# Side-chain replacements in an antibody Fv against a MerR HTH family regulatory protein

Bacterial MerR HTH family regulatory protein, the target (residues unprefixed): MSTMQTELIIVSEYCQKCHIEPSFIEMLEEGGLINVRTEAGKHYLLVSELPNVERYSRMYYDLSINMEGIDAIHHMLERMDDMRREITSLRKQLLLFREREIEEADW

Starting Fv (heavy chain H:, light chain L:, each numbered sequentially): VH: QVQLQQSGPELVRPGASVKMSCKASGYTFTRDHIHWVKQRPGQALEWIGMILLGNGGTTLNQKFRGKATLNVDKSSNTAYMQLSSLTSEDSAVYYCARLFQDDGYWGQGTTLTVSS VL: DIQMTQSPASLSASVGETVTITCRASENVYNYLTWYQQKQGKSPQLLVYNADNLAEGVPSRFSGSGSGTQFSLKINSLQPEDFGGYFCQHSYKDPYTFGGGTKLEVK

Structure prediction before any mutation:
């Protein structure tokens, strides 16, 4: 059974617990760095977004990186993920090539 | 308990500058901004800007760019605001505050009077 | 900038009455709305945060409600110490802005 469970946390509650200003979350959402859902006049974060929020909050609060800098870092991280996926794909192709060579040699 | 202790009243001439202080005690959170707010009688309060005590990261209301400068001395846990090129429009009570959800703590206010 | 329109600007009431003060935002501020009490010559005191959460130590006769662009502060059964100033503030994004205030006076 495929169940789409989307775990949500109220932005104001998460921010209170983690000492993050709600206005920072809204800046991230406006910049397209995270997704926020709205229900009953409140903003919610997907629990799957929390690792990113934590990473961005460290950049902003602990390292004094502004939103432009966070956005640049985000794009670099996306490019790194693309390169990692490409490396994984190339390694799989190399493995398949090696398996074909072994099969041909079993003769 | 959190306390914000502000410097005393100031009486200054037009064109001068003034520097006010806000000493925070009773907390250790480096992610808290100290906010500065202007209150004139008969007008809504105006948000001037905020500064992080931990690293001095500053955000100013564009309305106060060129008027207000925010600084912090982390070793003394004290935030400062300097107002420049003073006019009678700058006469007000200035508050420092912690405006973080359930922690709405305000200093006692610093009265600035600009008089010729 | 988000404009906060507070009404009424002045209100006369007797001890024991119930009063309601309203605050309207020019844009959606979700639940990021705070209410303060300010006695003349004194610093503001927190009453309600995140629209409907009562701050610690605030009597239960105070309550906040609303979301989005319409917010209310209700004071049930007024006590002598409740007369003074009240204002709202949003913290959705910078600049933070305040309502014009309500002066609650003894009739």
């Amino acid at each position: 059974m495929s169940t789409m469970q989307t775990e949500l946390i109220i932005v104001s509650e998460y921010c209170q617990k983690c000492h993050i200003e709600p206005s920072f979350i809204e800046m991230l959402e406006e910049g397209g760095l995270i997704n926020v859902r709205t229900e009953a006049g409140k903003h919610y974060l997907l629990v799957s977004e929390l690792p990113n929020v934590e990473r961005y909050s460290r950049m902003y609060y602990d390292l004094s990186i502004n939103m432009e800098g966070i956005d640049a870092i985000h794009h670099m991280l996306e490019r790194m993920d693309d390169m990692r996926r490409e490396i994984t794909s190339l390694r799989k192709q190399l493995l398949l090539f090696r398996e074909r060579e072994i099969e041909e040699a079993d003769w | 308990q959190v306390q914000l202790q502000q410097s005393g009243p100031e009486l200054v001439r037009p064109g001068a500058s003034v520097k006010m202080s806000c000493k925070a005690s009773g907390y250790t959170f480096t992610r808290d901004h100290i906010h500065w707010v202007k209150q004139r009688p008969g007008q809504a309060l105006e948000w001037i800007g905020m500064i992080l005590l931990g690293n001095g990261g500053t955000t100013l209301n564009q309305k106060f760019r060129g008027k207000a400068t925010l600084n912090v001395d982390k070793s003394s846990n004290t935030a400062y605001m300097q107002l420049s090129s003073l006019t009678s429009e700058d006469s007000a009570v200035y508050y420092c505050a912690r405006l973080f959800q359930d922690d709405g703590y305000w200093g006692q206010g610093t009265t600035l009077t600009v008089s010729s | 900038d988000i404009q906060m329109t507070q009404s009424p600007a002045s209100l006369s009431a007797s001890v024991g009455e119930t009063v309601t003060i309203t605050c309207r935002a020019s844009e959606n501020v979700y639940n990021y709305l705070t209410w303060y009490q300010q006695k003349q010559g004194k610093s503001p005191q927190l009453l309600v945060y995140n629209a409907d959460n009562l701050a610690e130590g605030v009597p239960s006769r105070f309550s906040g409600s609303g979301s989005g662009t319409q917010f209310s502060l209700k004071i049930n059964s007024l006590q002598p110490e409740d007369f003074g100033g009240y204002f709202c503030q949003h913290s959705y994004k910078d600049p933070y802005t305040f309502g014009g205030g309500t002066k609650l006076e003894v009739k």

All structures were modelled, and all effects on binding were predicted from those models rather than measured.

## 1. H:R31T and L:Y92D

H:Arg31 in CDR-H1 lay against target Tyr61 and formed a salt bridge with Asp62, while L:Tyr92 in CDR-L3 rested on Glu26. The two replacements reduced predicted target engagement relative to the starting design. Threonine kept the Tyr61 contact but lost the salt bridge, and aspartate brought a negative charge beside Glu26. Either could have been responsible.

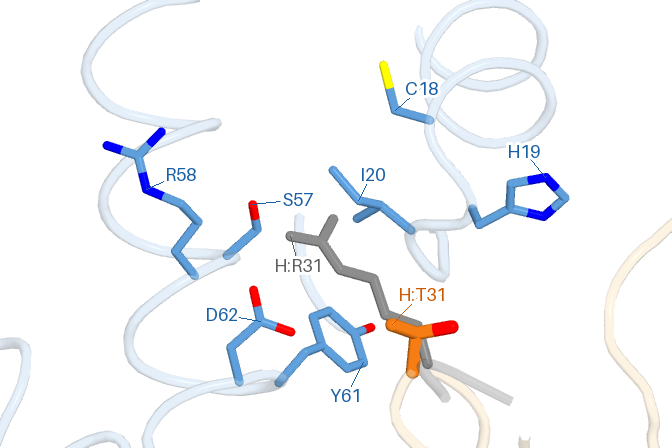
H:R31T near target Tyr61 and Asp62, with the old side chain gray, the new one orange and target residues blue. Dashes in these pictures mark polar contacts in a single prediction; a bond that most other predictions lack is treated as absent in the text.

## 2. H:R31F and H:Q101H

H:Arg31 was replaced along with H:Gln101 of CDR-H3, which contacted Gln16 and hydrogen-bonded to the Ser12 backbone. The predicted interaction suffered greatly. The variant could not be placed reliably on the target, so contacts offered no explanation.

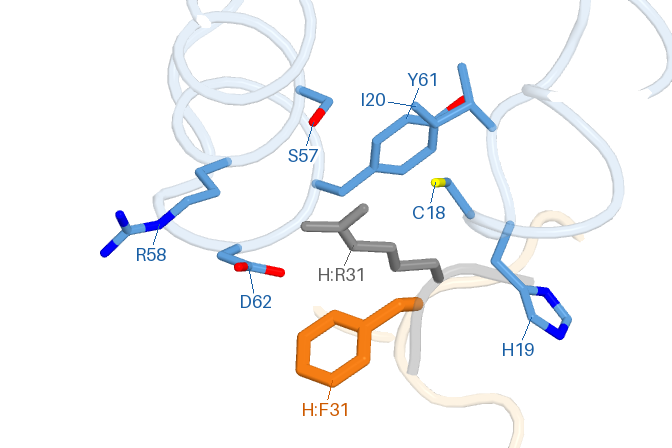
H:R31F near target Tyr61 and Asp62.

## 3. H:R31F and H:L52T

This step paired H:R31F with a replacement of H:Leu52 in CDR-H2; both original residues leaned on Tyr61. Binding would probably be severely compromised by this pair. Again no dependable pose emerged. The shared phenylalanine, unable to bond with Asp62, was a suspect, although it was never tested alone.

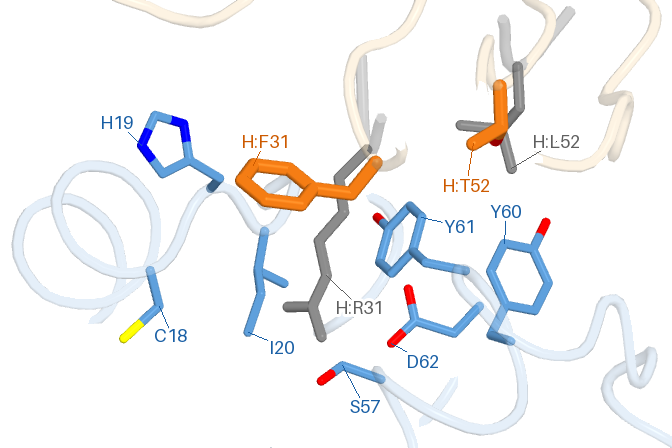
H:R31F and H:L52T near target Tyr60, Tyr61 and Asp62.

## 4. H:H33R

H:His33 in CDR-H1 lay against Glu21 and hydrogen-bonded to it. With arginine in place, predicted binding was about the same as for the starting design. Arginine formed a salt bridge with Glu21 and a hydrogen bond to the His19 backbone, suggesting that one polar partner for the carboxylate could stand in for another.

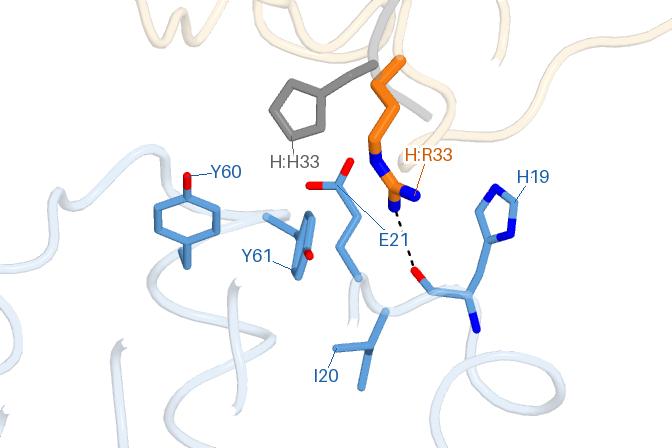
H:H33R near target His19 and Glu21.

## 5. H:R31H and H:Q101Y

The replacements removed H:Arg31, the partner of Tyr61 and Asp62, and H:Gln101, the partner of Ser12 and Gln16. Computed engagement was comparable to that of the starting design. Histidine retained Tyr61 and hydrogen-bonded to Asp62, perhaps substituting for the salt bridge. Tyrosine gave up the Ser12 bond but covered Gln16 and His19.

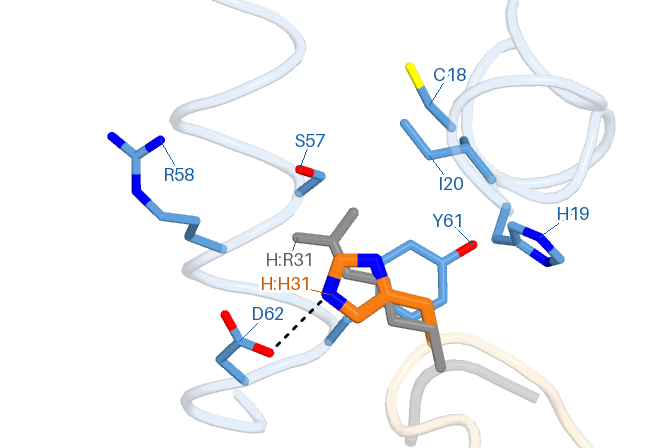
H:R31H near target Tyr61 and Asp62.

## 6. H:Q101F

H:Gln101, bonded to the Ser12 backbone, was now replaced alone. The predicted interaction was essentially unaffected. Phenylalanine spread across Ser12, Cys15, Gln16 and Pro22, and this broader packing apparently offset the lost hydrogen bond.

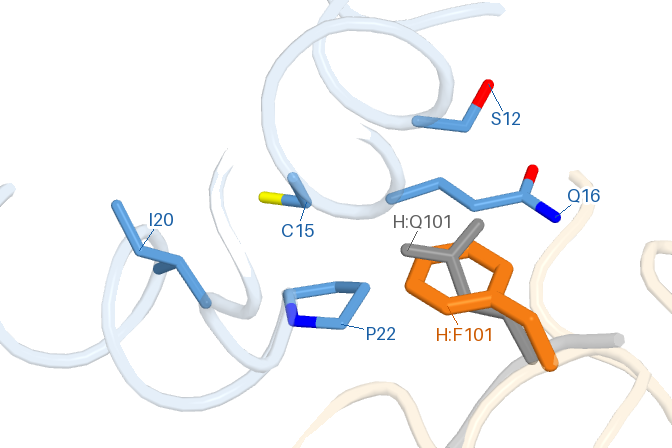
H:Q101F near target Ser12, Cys15, Gln16 and Pro22.

## 7. H:N55G and L:S91R

H:Asn55 in CDR-H2 hydrogen-bonded to Ser64 and the Tyr61 backbone, whereas L:Ser91 in CDR-L3 only grazed Ser23. These replacements would probably leave binding much as it was. Glycine lost both bonds and arginine remained peripheral, while H:Asp32 gained a bond to His19. The asparagine therefore seemed dispensable.

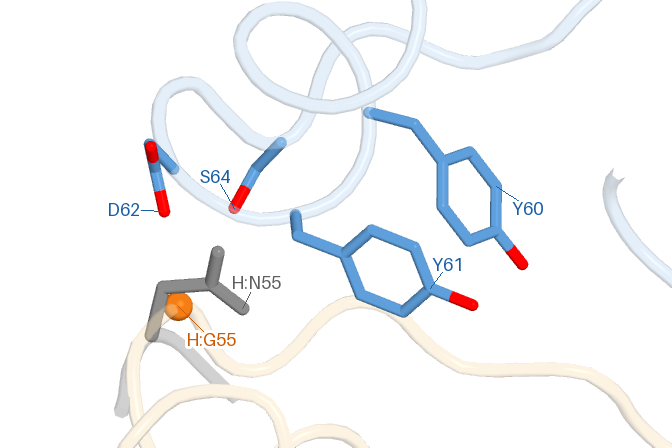
H:N55G near target Tyr61 and Ser64.

## 8. H:M50N and H:N55S

H:Met50 in CDR-H2, which scarcely reached Glu21, was replaced together with H:Asn55, the partner of Tyr61 and Ser64. With both changes in place, modelled binding was about the same. H:Asn50 made no persistent contact and H:Ser55 kept only the Ser64 bond, again suggesting a tolerant edge of the interface.

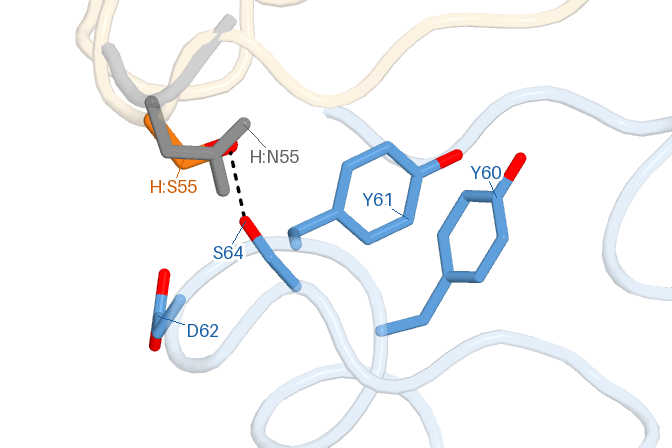
H:N55S near target Tyr61 and Ser64.

## 9. H:F29L and H:D32E

In CDR-H1, H:Phe29 rested on His19, while H:Asp32 had no stable target contact. The pair improved predicted engagement, and this variant became the best design so far. Leucine preserved the His19 contact, and the longer glutamate just reached the same residue. Light-chain packing also extended to Ser12, His43 and Glu26. A small shift of the whole Fv may have contributed, and neither replacement could be credited alone.

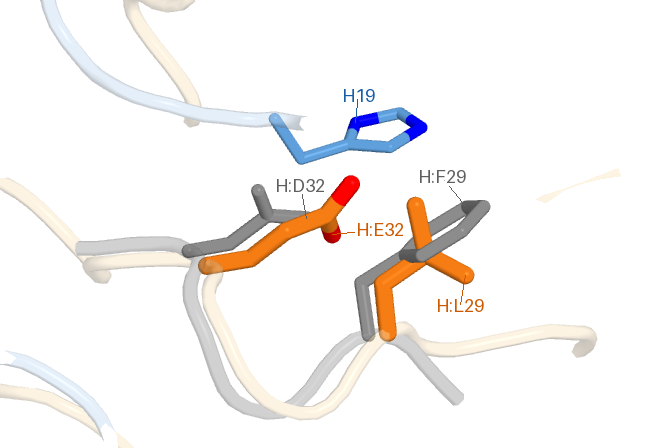
H:F29L and H:D32E near target His19.

## 10. H:L52D

H:Leu52 supplied a nonpolar surface against the ring of Tyr61. With aspartate there, the predicted interaction suffered severely. No credible pose was obtained. A carboxylate is costly to bury against an aromatic ring, which plausibly accounted for the loss.

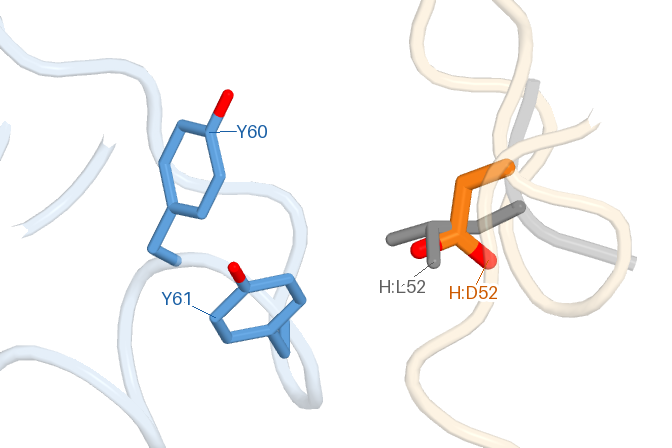
H:L52D near target Tyr60 and Tyr61.

## 11. H:L29S and L:Y92H

H:Leu29 contacted His19, and L:Tyr92 now lay against Glu26 and His43, hydrogen-bonding to the former. Binding would probably be little altered by this pair. Serine only brushed His19, while histidine retained the packing against Glu26. Neither the bulk of leucine nor the tyrosine hydroxyl appeared essential.

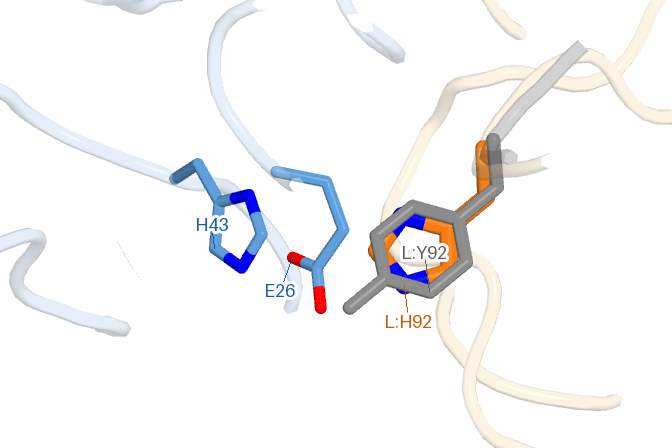
L:Y92H near target Glu26 and His43.

## 12. L:K93R and L:D94L

In CDR-L3, L:Lys93 lay along Glu26 and formed a salt bridge with Glu30, while L:Asp94 made no lasting contact. With both replaced, predicted binding was stronger, and the variant became the best design so far. Arginine moved the salt bridge to Glu26, and leucine settled against Ser23. Added packing and the removal of a negative charge near an acidic helix may both have helped, but were not separated.

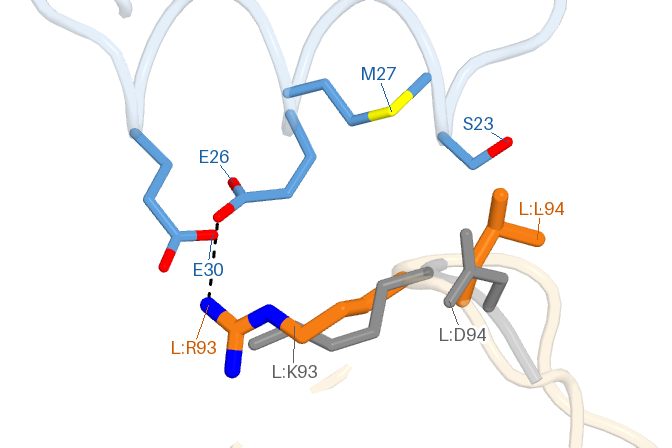
L:K93R and L:D94L near target Ser23, Glu26, Met27 and Glu30.

## 13. L:N31W and L:Y49E

L:Asn31 in CDR-L1 now made only glancing contact with Ser12 and Gly41, as did framework residue L:Tyr49 with Gln16. Predicted engagement was greatly reduced relative to the best design so far. The pose became uncertain, leaving the cause unresolved; either the bulky indole or the new charge might have been poorly accommodated.

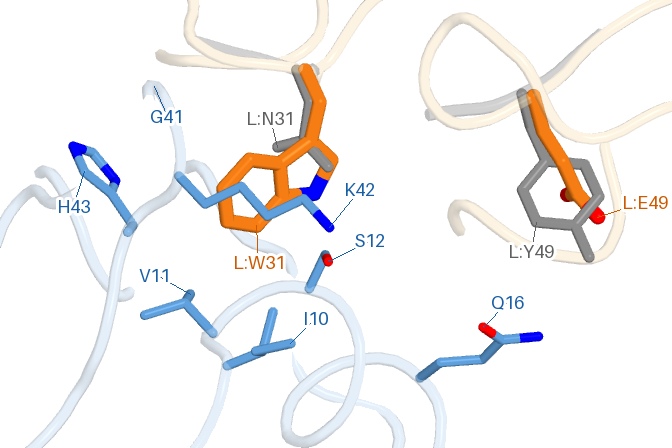
L:N31W and L:Y49E overlaid on the earlier design's pose, near target Ser12, Gln16 and Gly41.

## 14. H:H35K and L:Y92D

H:His35 in CDR-H1 lay just within reach of Glu21, and L:Tyr92 contacted Glu26 and His43. The modelled interaction suffered when both were replaced. Lysine formed a salt bridge with Glu21, but aspartate again faced Glu26. The L:Arg93 salt bridge disappeared, as did a bond from H:Glu32 to His19. Together with step 1, this pointed to charge repulsion at L:92, without isolating it.

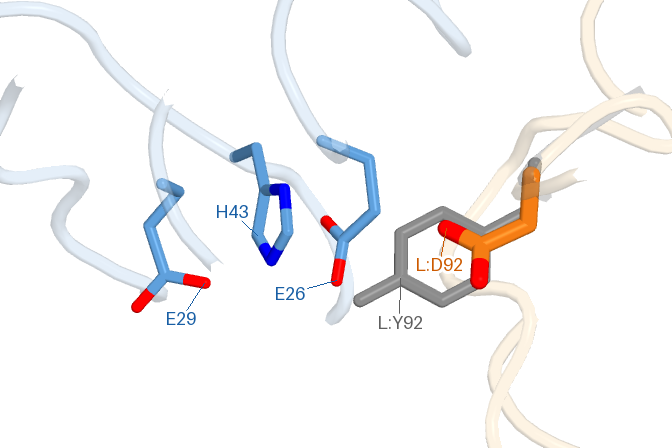
L:Y92D near target Glu26, Glu29 and His43.

## 15. L:Y49W and L:L94F

L:Tyr49 skimmed Gln16, and L:Leu94 sat against Ser23. Binding would probably be heavily compromised by these larger side chains. Both kept their predecessors' contacts, and hydrogen bonds to Cys18 and Glu21 appeared elsewhere, so the contacts did not explain the decline.

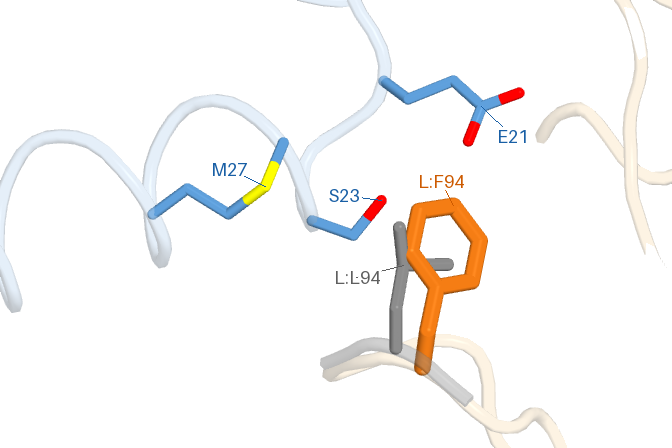
L:L94F near target Glu21, Ser23 and Met27.

## 16. L:Y32I

L:Tyr32 in CDR-L1 lay against Ser12, Pro22 and His43, and hydrogen-bonded to the last. With isoleucine in place, predicted binding was stronger, making this the best design so far. Isoleucine kept Ser12 and Pro22 but released His43. H:Gln101 gained contact with Cys15 and a bond to the Gln16 backbone, and L:Tyr30 bonded to Thr38. The smaller side chain probably let neighbouring residues seat more closely.

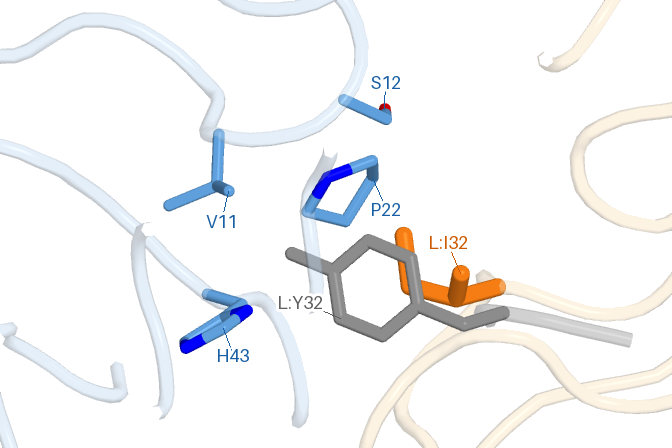
L:Y32I near target Ser12, Pro22 and His43.

## 17. H:H33F

H:His33 still touched and hydrogen-bonded to Glu21. Phenylalanine sharply reduced predicted engagement relative to the best design so far. Its ring contacted Glu21, Tyr60 and Tyr61 but could not bond to the carboxylate. Since arginine had been tolerated in step 4, Glu21 appeared to need a polar partner here more than extra packing.

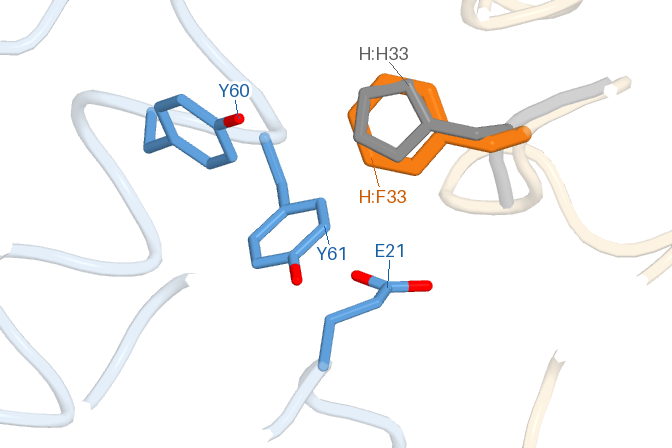
H:H33F near target Glu21, Tyr60 and Tyr61.

## 18. H:F100L and L:L94F

H:Phe100 in CDR-H3 spanned Gln16, His19, Ile20 and Glu21, while L:Leu94 now touched Ser23 and Met27. The predicted interaction suffered with this pair. H:Leu100 lost Gln16 and Ile20, and H:Gln101 lost its bond to the Gln16 backbone; L:Phe94 kept the existing contacts. Poorer coverage by leucine was a plausible cause, although L:L94F had also been part of the decline in step 15.

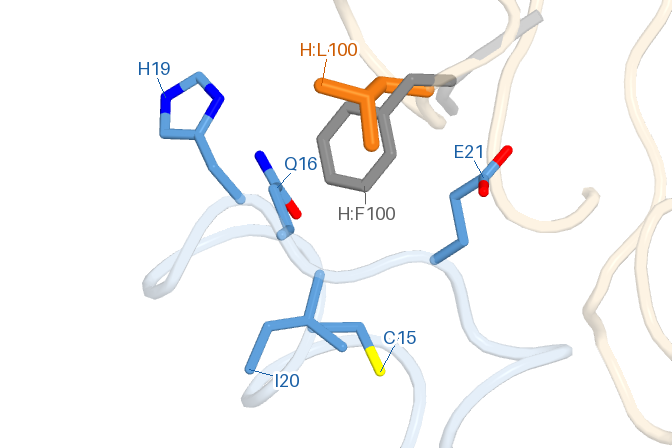
H:F100L near target Gln16, His19, Ile20 and Glu21.

## The final design and the preferences of the target

The best design overall came from step 16 and carried H:F29L, H:D32E, L:K93R, L:D94L and L:Y32I. Its interface was modelled with confidence, and its predicted binding was far better than at the start.

Final Fv: VH: QVQLQQSGPELVRPGASVKMSCKASGYTLTREHIHWVKQRPGQALEWIGMILLGNGGTTLNQKFRGKATLNVDKSSNTAYMQLSSLTSEDSAVYYCARLFQDDGYWGQGTTLTVSS VL: DIQMTQSPASLSASVGETVTITCRASENVYNILTWYQQKQGKSPQLLVYNADNLAEGVPSRFSGSGSGTQFSLKINSLQPEDFGGYFCQHSYRLPYTFGGGTKLEVK

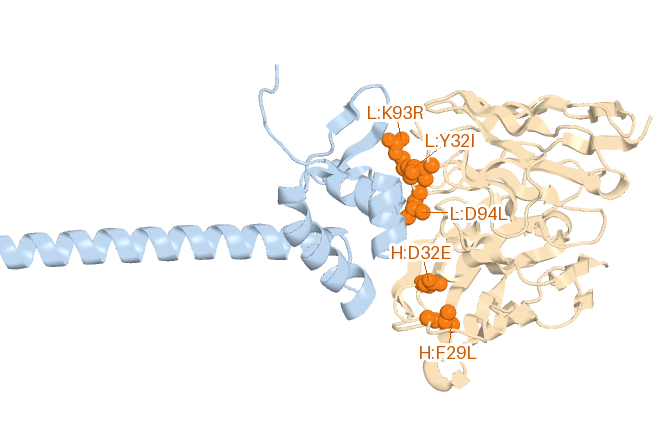
The whole final complex, with the target pale blue, the binder pale orange and side chains that differ from the start as orange spheres.

On the heavy chain, the predictions favored a hydrogen-bond donor at H:33 for target Glu21, nonpolar leucine at H:52 for Tyr61, and arginine or histidine at H:31 for Asp62. The best design also kept H:Phe100 across the stretch from Gln16 to Glu21, and its H:Glu32 bonded to His19. H:29, H:55 and H:101 tolerated varied side chains.

On the light chain, they favored compact isoleucine at L:32 against Ser12 and Pro22. Along the helix bearing Ser23, Glu26 and Met27, the preferred combination was tyrosine or histidine at L:92, arginine at L:93 and leucine at L:94.

The predictions argued most directly against aspartate at H:52 and phenylalanine at H:33. Paired replacements also cast doubt on aspartate at L:92, phenylalanine at H:31 or L:94, and the changes tried at L:31 and L:49. Overall, they favored polar or positive partners for the target's carboxylates, with closely fitting nonpolar side chains between them.